The target was a BadM/Rrf2 family transcriptional regulator from Actinomycetes.

Target sequence: MHITARTDYALRAVLALAAADPATVTASALAAGEGMPLSFLKTILGELRGADLIVTQRGPERGYRLTRPATDISVGEVIRTVDGSLTDIRGEPAANASYEGTATHLRQVWMAADTAVQNIVDQVTLADVVTGNLPPHVRDLTG

Starting antibody Fv (numbered sequentially along each chain, with only its residues labelled heavy or light): VH: QVQLQESGAEVMKPGASVKISCKATGYDFTKYTMEWMKQRPGGGLEYIGEIFPFFGKGYYNEKFKGKATFTADTSSNTAYMQLSSLTSEDSAVYYCARGKRLLDYWGQGTTLTVSS VL: DIELTQSPATLSVTPGDSVSLSCRASQSVLKGFHWYQQKSHEPPRLLIKYADRLESGIPSRFSGSGSGTDFTLSINSVETEDFGMYFCGQGFGDLITFGGGTKLEIK

Predicted starting complex, target first:
């Protein structure tokens, strides 16, 4: 599993929006508060907006906010929006991996690993992360 | 279409054990937690606990530790709750419901009567 | 854990009246808060999810509001099929918890 800088920043941006909700946050405030390059953040915000995870607000309260409650948005949803698969094999999803000979069953191993990762991140909401109230099966794995 | 079908009503004697089933259809059983609730006559809803079928481990409200045990059979898409050492206080309707902390689909309920 | 207190316990109304039911959480649940309807001899049915989002198939006379600790279910122009029990529930905390219920009954 490989978390790109892009995915890391996307998660940090939506978590900051979740923490501020119902208030909006500008791109400049997000970049400053999270210590990330503004131009890179604007690209990420564009993708999140295109996927309808965030919305812009105009006027005196201009900035960004989540389209849905932080209790309804999973970490897994954000990851898939920005990067698609977490278990890429040489730039391809695990399901597309092709193996022959003694390695013929490696694809199934990678697909099982991907399924396990998705079953973790899909059970964790943005609200869970902001508040530290993680699901019991997640706490069990780390405790 | 999502459906949760619970096993039928049970009449039991004190001290016995009972196993209630909840068969899931219409969705990927391994992708959602299964939640269990108790409702006494004229009473409110009380949360017993949950199981995540993918991991197979149950997590319980402290009030029900030692009373309730959860299992899941992914080959039959069926969740189970066993209640042990039954008393009259266990007489209630028991529900399963599907949820990622939102109970969007409920079983029809299983009525348990514990009497001597 | 997170206690939900519903009020009133009983609400007696005539069809056509508009009503509000209250639920208060002992600590913030953000919008991890839902409303359920239970008619006699039936399982609960989801009405309002995440405080203010109407579940599919639920009539538009139902609406919800609130965030954090104070939540309201509103029914505009009560119909005869609306009488029954209403429970609030939260799925935010470690344990799911429910309010004690509000009985909506005909006057």
């Amino acid at each position: 599993m490989h978390i790109t800088a892009r995915t890391d920043y996307a998660l940090r941006a939506v978590l900051a929006l979740a923490a501020a909700d119902p208030a909006t946050v500008t791109a400049s405030a997000l970049a400053a508060g999270e210590g990330m390059p503004l131009s890179f953040l604007k690209t990420i915000l564009g993708e999140l907006r295109g996927a309808d995870l965030i919305v812009t607000q105009r006027g005196p309260e201009r900035g960004y906010r989540l389209t849905r409650p932080a209790t309804d948005i999973s970490v897994g949803e954000v990851i898939r929006t920005v990067d698609g698969s977490l278990t890429d094999i040489r730039g391809e999803p695990a399901a597309n991996a092709s193996y022959e000979g003694t390695a013929t069953h490696l694809r199934q191993v990678w697909m099982a690993a991907d399924t396990a990762v998705q079953n973790i991140v899909d059970q964790v909401t943005l609200a869970d992360v902001v508040t530290g109230n993680l699901p019991p099966h997640v706490r069990d794995l780390t405790g | 279409q999502v459906q949760l079908q619970e096993s039928g009503a049970e009449v039991m004697k004190p001290g016995a054990s009972v196993k209630i089933s909840c068969k899931a259809t219409g969705y990927d059983f391994t992708k959602y937690t299964m939640e269990w609730m108790k409702q006494r006559p004229g009473g409110g809803l009380e949360y017993i606990g949950e199981i995540f079928p993918f991991f197979g481990k149950g997590y319980y409200n402290e009030k029900f530790k030692g009373k309730a045990t959860f299992t899941a059979d992914t080959s039959s898409n069926t969740a189970y709750m066993q209640l042990s050492s039954l008393t009259s206080e266990d007489s209630a309707v028991y529900y399963c419901a599907r949820g990622k902390r939102l109970l969007d689909y409920w079983g029809q309920g299983t009525t348990l009567t514990v009497s001597s | 854990d997170i206690e939900l207190t519903q009020s009133p316990a009983t609400l007696s109304v005539t069809p056509g009246d508009s009503v509000s039911l209250s639920c208060r959480a002992s600590q913030s649940v953000l919008k991890g808060f839902h409303w359920y309807q239970q008619k006699s001899h039936e399982p609960p049915r989801l009405l309002i999810k995440y405080a203010d989002r109407l579940e599919s198939g639920i009539p538009s006379r139902f609406s919800g509001s609130g965030s954090g600790t104070d939540f309201t279910l509103s029914i505009n122009s009560v119909e005869t099929e609306d009488f029954g029990m209403y429970f609030c529930g939260q799925g935010f905390g470690d344990l799911i918890t429910f309010g004690g219920g509000t009985k909506l009954e005909i006057k």

Every structure and outcome described here was computed rather than measured.

## Step 1: heavy 33 and 100

Heavy T33->R was paired with heavy K100->R. The threonine had grazed target Q123, and the lysine had no consistent partner. Following these mutations, the target was predicted to be bound far worse than by the starting design, which remained the running best. The variant could not be placed reliably, so its contacts offered no explanation.

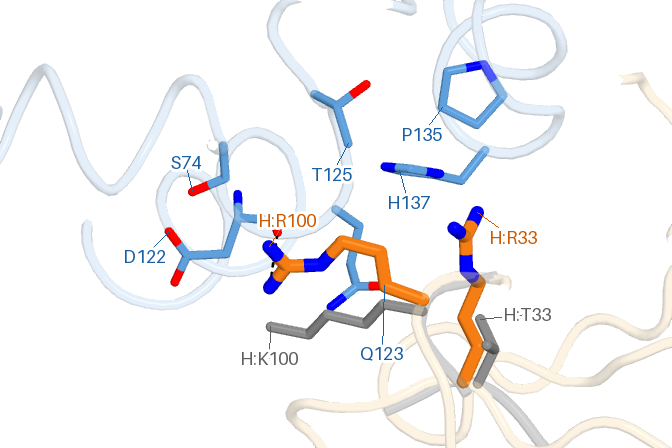
Heavy T33->R and K100->R near target D122, Q123 and H137, with old side chains gray, new ones orange and target residues blue. Each close-up shows one of several predicted models, with close polar atoms joined by dashes; a bond that most other predictions lack is treated as absent in the text.

## Step 2: heavy 33, light 93

Heavy T33->R returned with light G93->N, replacing residues that brushed target Q123 and N133, respectively. According to the structural model, the pair increased binding, and it was carried forward.

Heavy R33 hydrogen-bonded to Q123, and light N93 rested against N133, whose backbone now bonded to heavy R101 instead of light F92. The longer polar side chains probably bridged gaps. Since heavy R33 was acceptable here, suspicion for step 1 fell on heavy K100->R.

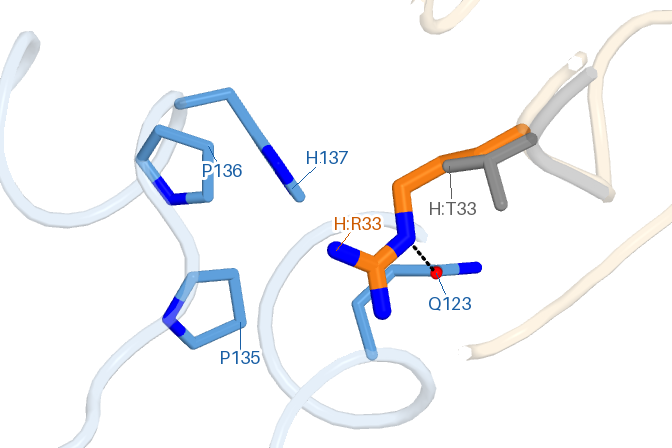
Heavy T33->R beside target Q123, P135, P136 and H137.

## Step 3: light 50 and 92

Next came light Y50->K and light F92->N. The tyrosine had lain against target T71 and D72, hydrogen-bonding to the latter, while the phenylalanine covered T131. Relative to the running best, predicted affinity was sharply lowered, and both mutations were dropped. No dependable binding arrangement emerged, although removing both rings may have cost important packing.

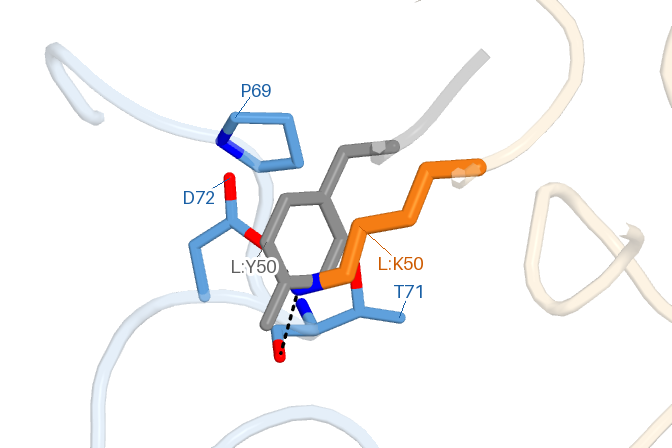
Light Y50->K beside target P69, T71 and D72.

## Step 4: heavy 52, light 93

Heavy F52->L replaced a ring touching target N119, Q123 and H137, and light N93->S shortened a side chain touching N133. Modelled binding strength seemed lower than for the running best, which stood.

The leucine retained only H137, and the serine had no stable contact. Heavy F55 changed partners, and heavy R101 lost its bond to N133. Both replacements were plausibly too small.

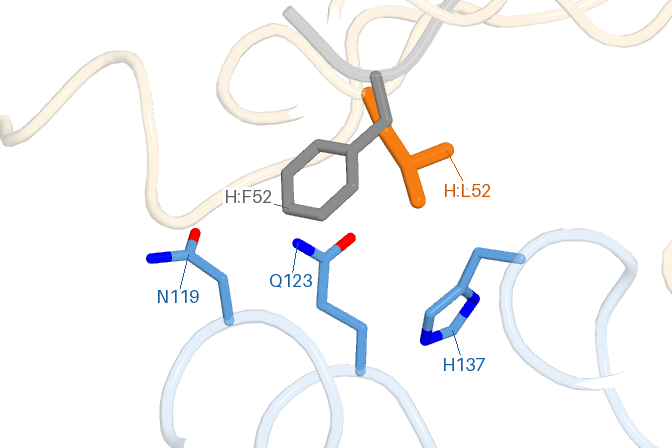
Heavy F52->L among target N119, Q123 and H137.

## Step 5: heavy 54 and 100

Heavy F54->Y added a hydroxyl to the ring lying on target T115, A116 and N119. Heavy K100->D reversed the charge of a residue now touching Q123. Against the target, these made for a much worse predicted binder and were discarded.

The tyrosine lost T115, while the aspartate hydrogen-bonded to Q123. These modest changes did not explain the drop, though another large loss on replacing heavy K100 suggested that lysine mattered.

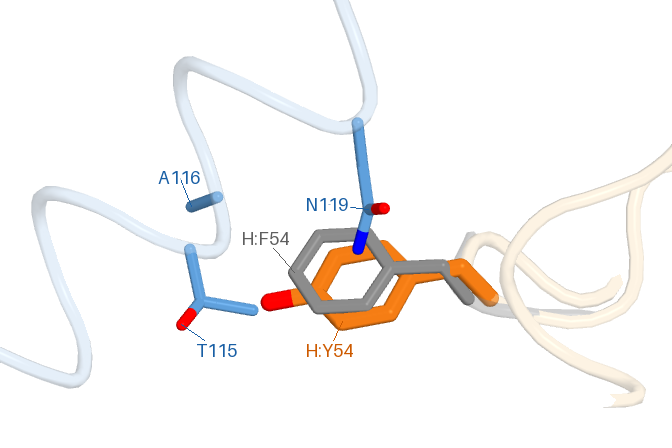
Heavy F54->Y beside target T115, A116 and N119.

## Step 6: light 31 and 32

Light K31->M replaced a lysine resting on target P69, and light G32->L enlarged a glycine that skimmed T71. Following these mutations, the target was expected to be bound far worse than by the running best, so neither was kept.

The methionine lost P69. The leucine reached T71, but light L30 left it, light Y50 lost its hydrogen bond to D72, and light R53 left R68. The added bulk may have displaced its neighbors.

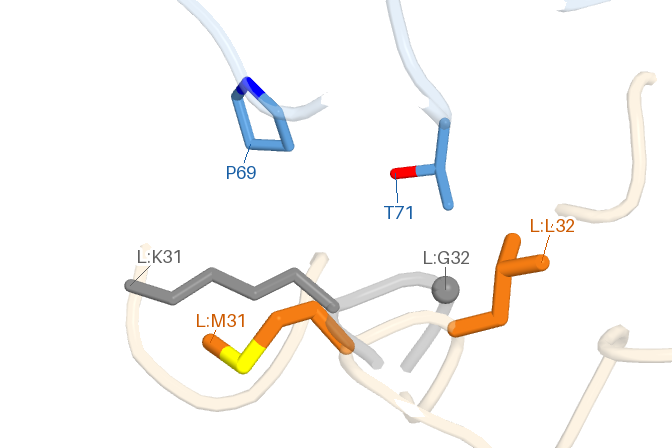
Light K31->M and G32->L beside target P69 and T71.

## Step 7: heavy 52, light 50

Heavy F52->W enlarged the ring on target N119, Q123 and H137, while light Y50->L removed the ring on T71 and D72. In the model, this decreased binding, and the running best stayed.

The tryptophan traded N119 for P135, and heavy F55 slipped off L141. The leucine touched only D72, without a hydrogen bond. Either altered heavy-chain packing or thinner light-chain contact could have been responsible.

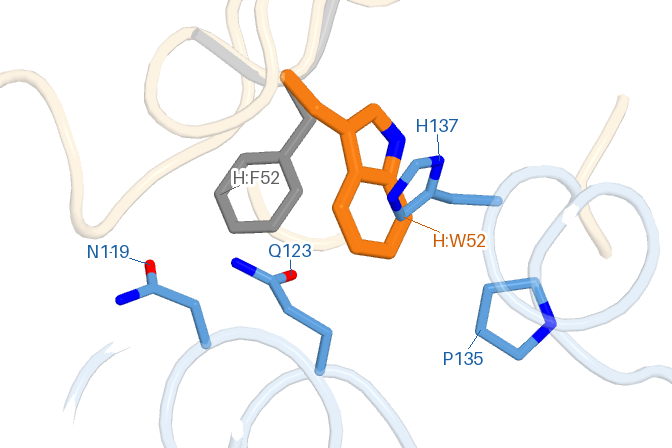
Heavy F52->W among target N119, Q123, P135 and H137.

## Step 8: heavy 31 and 101

This step combined heavy K31->G with heavy R101->I. The lysine's backbone had bonded to target Q123, while the arginine formed a salt bridge with D128 and a hydrogen bond to the N133 backbone. Relative to the running best, computed affinity was greatly lowered, and the pair was rejected.

The variant's placement was uncertain. Isoleucine could supply neither arginine interaction, and glycine may have loosened its loop.

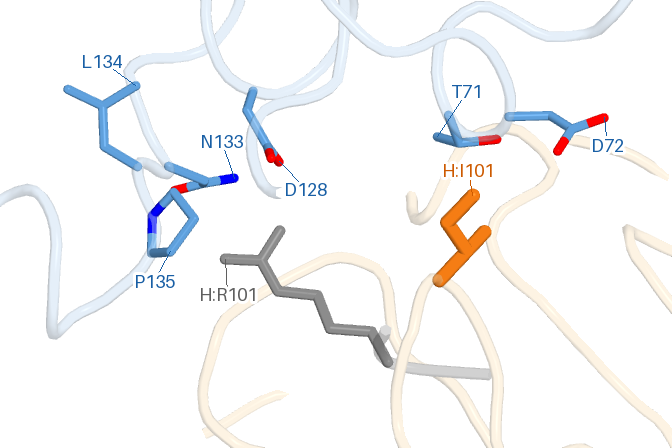
Heavy R101->I, overlaid on the earlier design's pose, near target D128 and N133.

## Step 9: heavy 54, light 50

Heavy F54->W enlarged the ring on target T115, A116 and N119, and light Y50->F removed the hydroxyl bonded to D72. Predicted binding strength seemed higher than for the running best, and both mutations were retained.

The tryptophan covered A116 and N119, the phenylalanine kept T71 and D72, and heavy F55 gained D140. A broader ring may have suited the target helix, though neither mutation was tested alone. Losing T115 and the hydroxyl's bond was evidently tolerable.

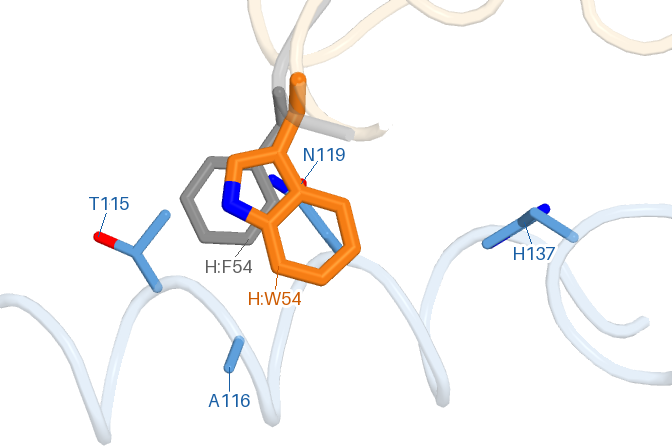
Heavy F54->W near target T115, A116, N119 and H137.

## Step 10: heavy 31, light 50

Heavy K31->R accompanied light F50->H. The lysine had hydrogen-bonded to target Q118 and, through its backbone, Q123, while the phenylalanine lay on T71 and D72. Together they made for a better predicted binder, which became the running best.

The arginine kept the backbone bond, leaned on Q118, hydrogen-bonded to N119 and formed a salt bridge with D122. The histidine preserved ring packing while hydrogen-bonding to T71 and D72. Both plausibly matched this polar surface more fully.

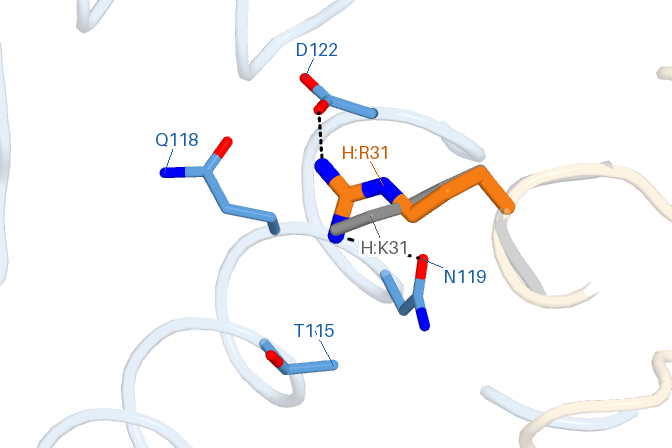
Heavy K31->R beside target T115, Q118, N119 and D122.

## Step 11: heavy 59, light 53

The mutations were heavy Y59->R and light R53->K. The tyrosine had covered target P136, H137 and D140, hydrogen-bonding to the last. The arginine had touched R68 and P69 and paired with D72. Relative to the running best, predicted affinity fell steeply, and neither was adopted.

Heavy R59 formed a salt bridge with D140 but lost H137 and approached positively charged R139. Light K53 merely grazed P69. Charge repulsion and the lost D72 salt bridge were both plausible costs.

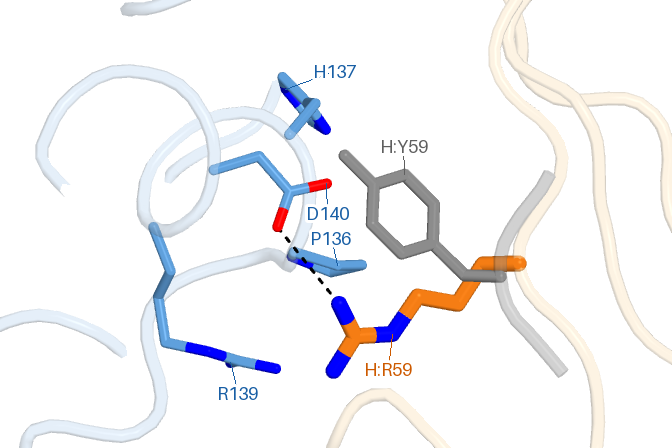
Heavy Y59->R beside target P136, H137, R139 and D140.

## Step 12: heavy 52, light 94

Heavy F52->W again replaced the ring on target N119, Q123 and H137, now with light D94->Y. The aspartate had touched P136 and formed a salt bridge with R139. Following these mutations, the target was predicted to be bound worse than by the running best, which stood.

The tryptophan lost Q123, and the tyrosine kept only P136. Hydrogen bonds from heavy T30 and heavy R101 also disappeared. Losing the charge pair probably hurt, and the larger ring may again have unsettled its neighbors.

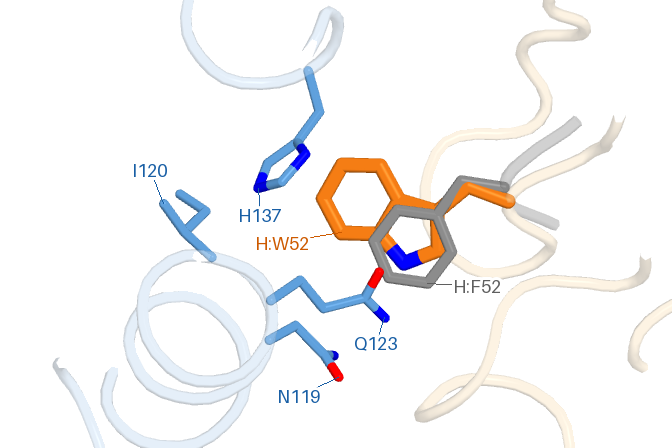
Heavy F52->W among target N119, I120, Q123 and H137.

## Step 13: heavy 31 and 55

Heavy R31->T shortened the side chain reaching target Q118, N119 and D122, and heavy F55->T removed the ring on H137, D140 and L141. According to the model, binding decreased, and both were set aside.

Heavy T31 kept only its backbone bond to Q123, while heavy T55 made no lasting contact. Threonine appeared too short at either site.

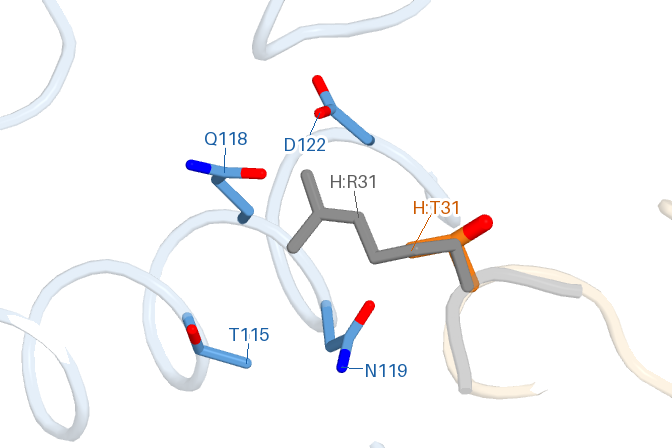
Heavy R31->T beside target T115, Q118, N119 and D122.

## Step 14: heavy 52 and 54

Heavy F52->L removed the ring on target N119, Q123 and H137, and heavy W54->R removed the one on A116 and N119. Relative to the running best, expected affinity was much lower, and neither was kept.

The leucine touched only H137 and the arginine only T115, while light R53 lost its salt bridge with D72. The rings may have helped seat the whole antibody.

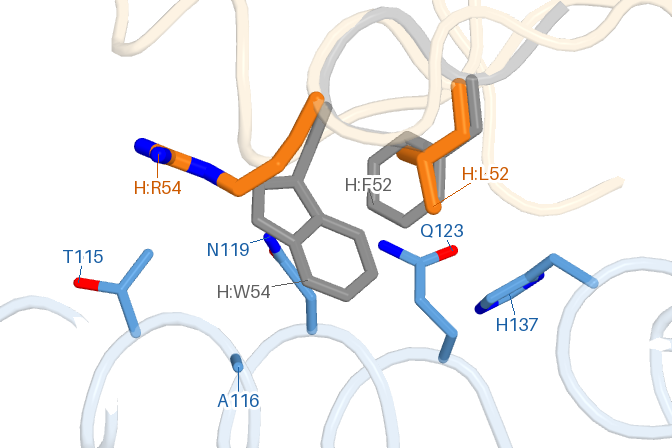
Heavy F52->L and W54->R near target T115, A116, N119, Q123 and H137.

## What the predictions favored

The overall best came from step 10 and was predicted to bind far better than the start. It carried heavy K31->R, T33->R and F54->W, with light Y50->H and G93->N.

Final sequence: VH: QVQLQESGAEVMKPGASVKISCKATGYDFTRYRMEWMKQRPGGGLEYIGEIFPWFGKGYYNEKFKGKATFTADTSSNTAYMQLSSLTSEDSAVYYCARGKRLLDYWGQGTTLTVSS VL: DIELTQSPATLSVTPGDSVSLSCRASQSVLKGFHWYQQKSHEPPRLLIKHADRLESGIPSRFSGSGSGTDFTLSINSVETEDFGMYFCGQGFNDLITFGGGTKLEIK

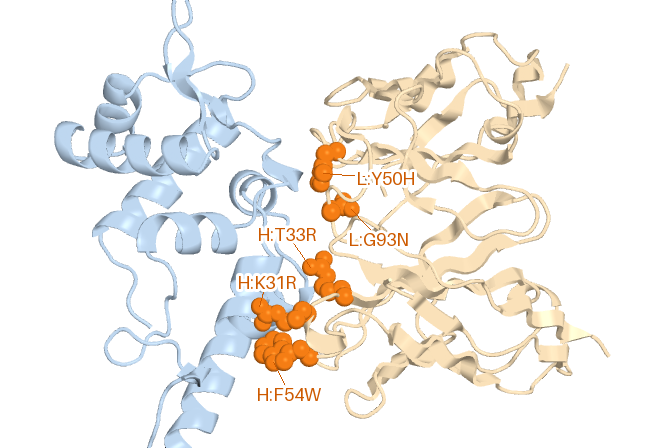
The final complex, with the target pale blue, the binder pale orange and side chains differing from the start as orange spheres.

Because mutations came in pairs, preferences at single positions remained inferences. The predictions favored aromatic rings at heavy F52, W54, F55 and Y59, covering the target helices around N119 and H137. Around these, they favored complementary charges: heavy R31 with target D122, heavy K57 with D140, heavy R101 with D128, light R53 with D72, and light D94 with R139. Polar side chains completed the interface, with heavy R33 reaching target Q123, light N93 meeting N133, and the light H50 ring bonding to T71 and D72.

The predictions argued against removing interface rings, shortening side chains already in contact, or breaking salt bridges. They also disfavored variants that replaced heavy K100, added bulk at heavy 52 or light 32, or brought positive charge near target R139.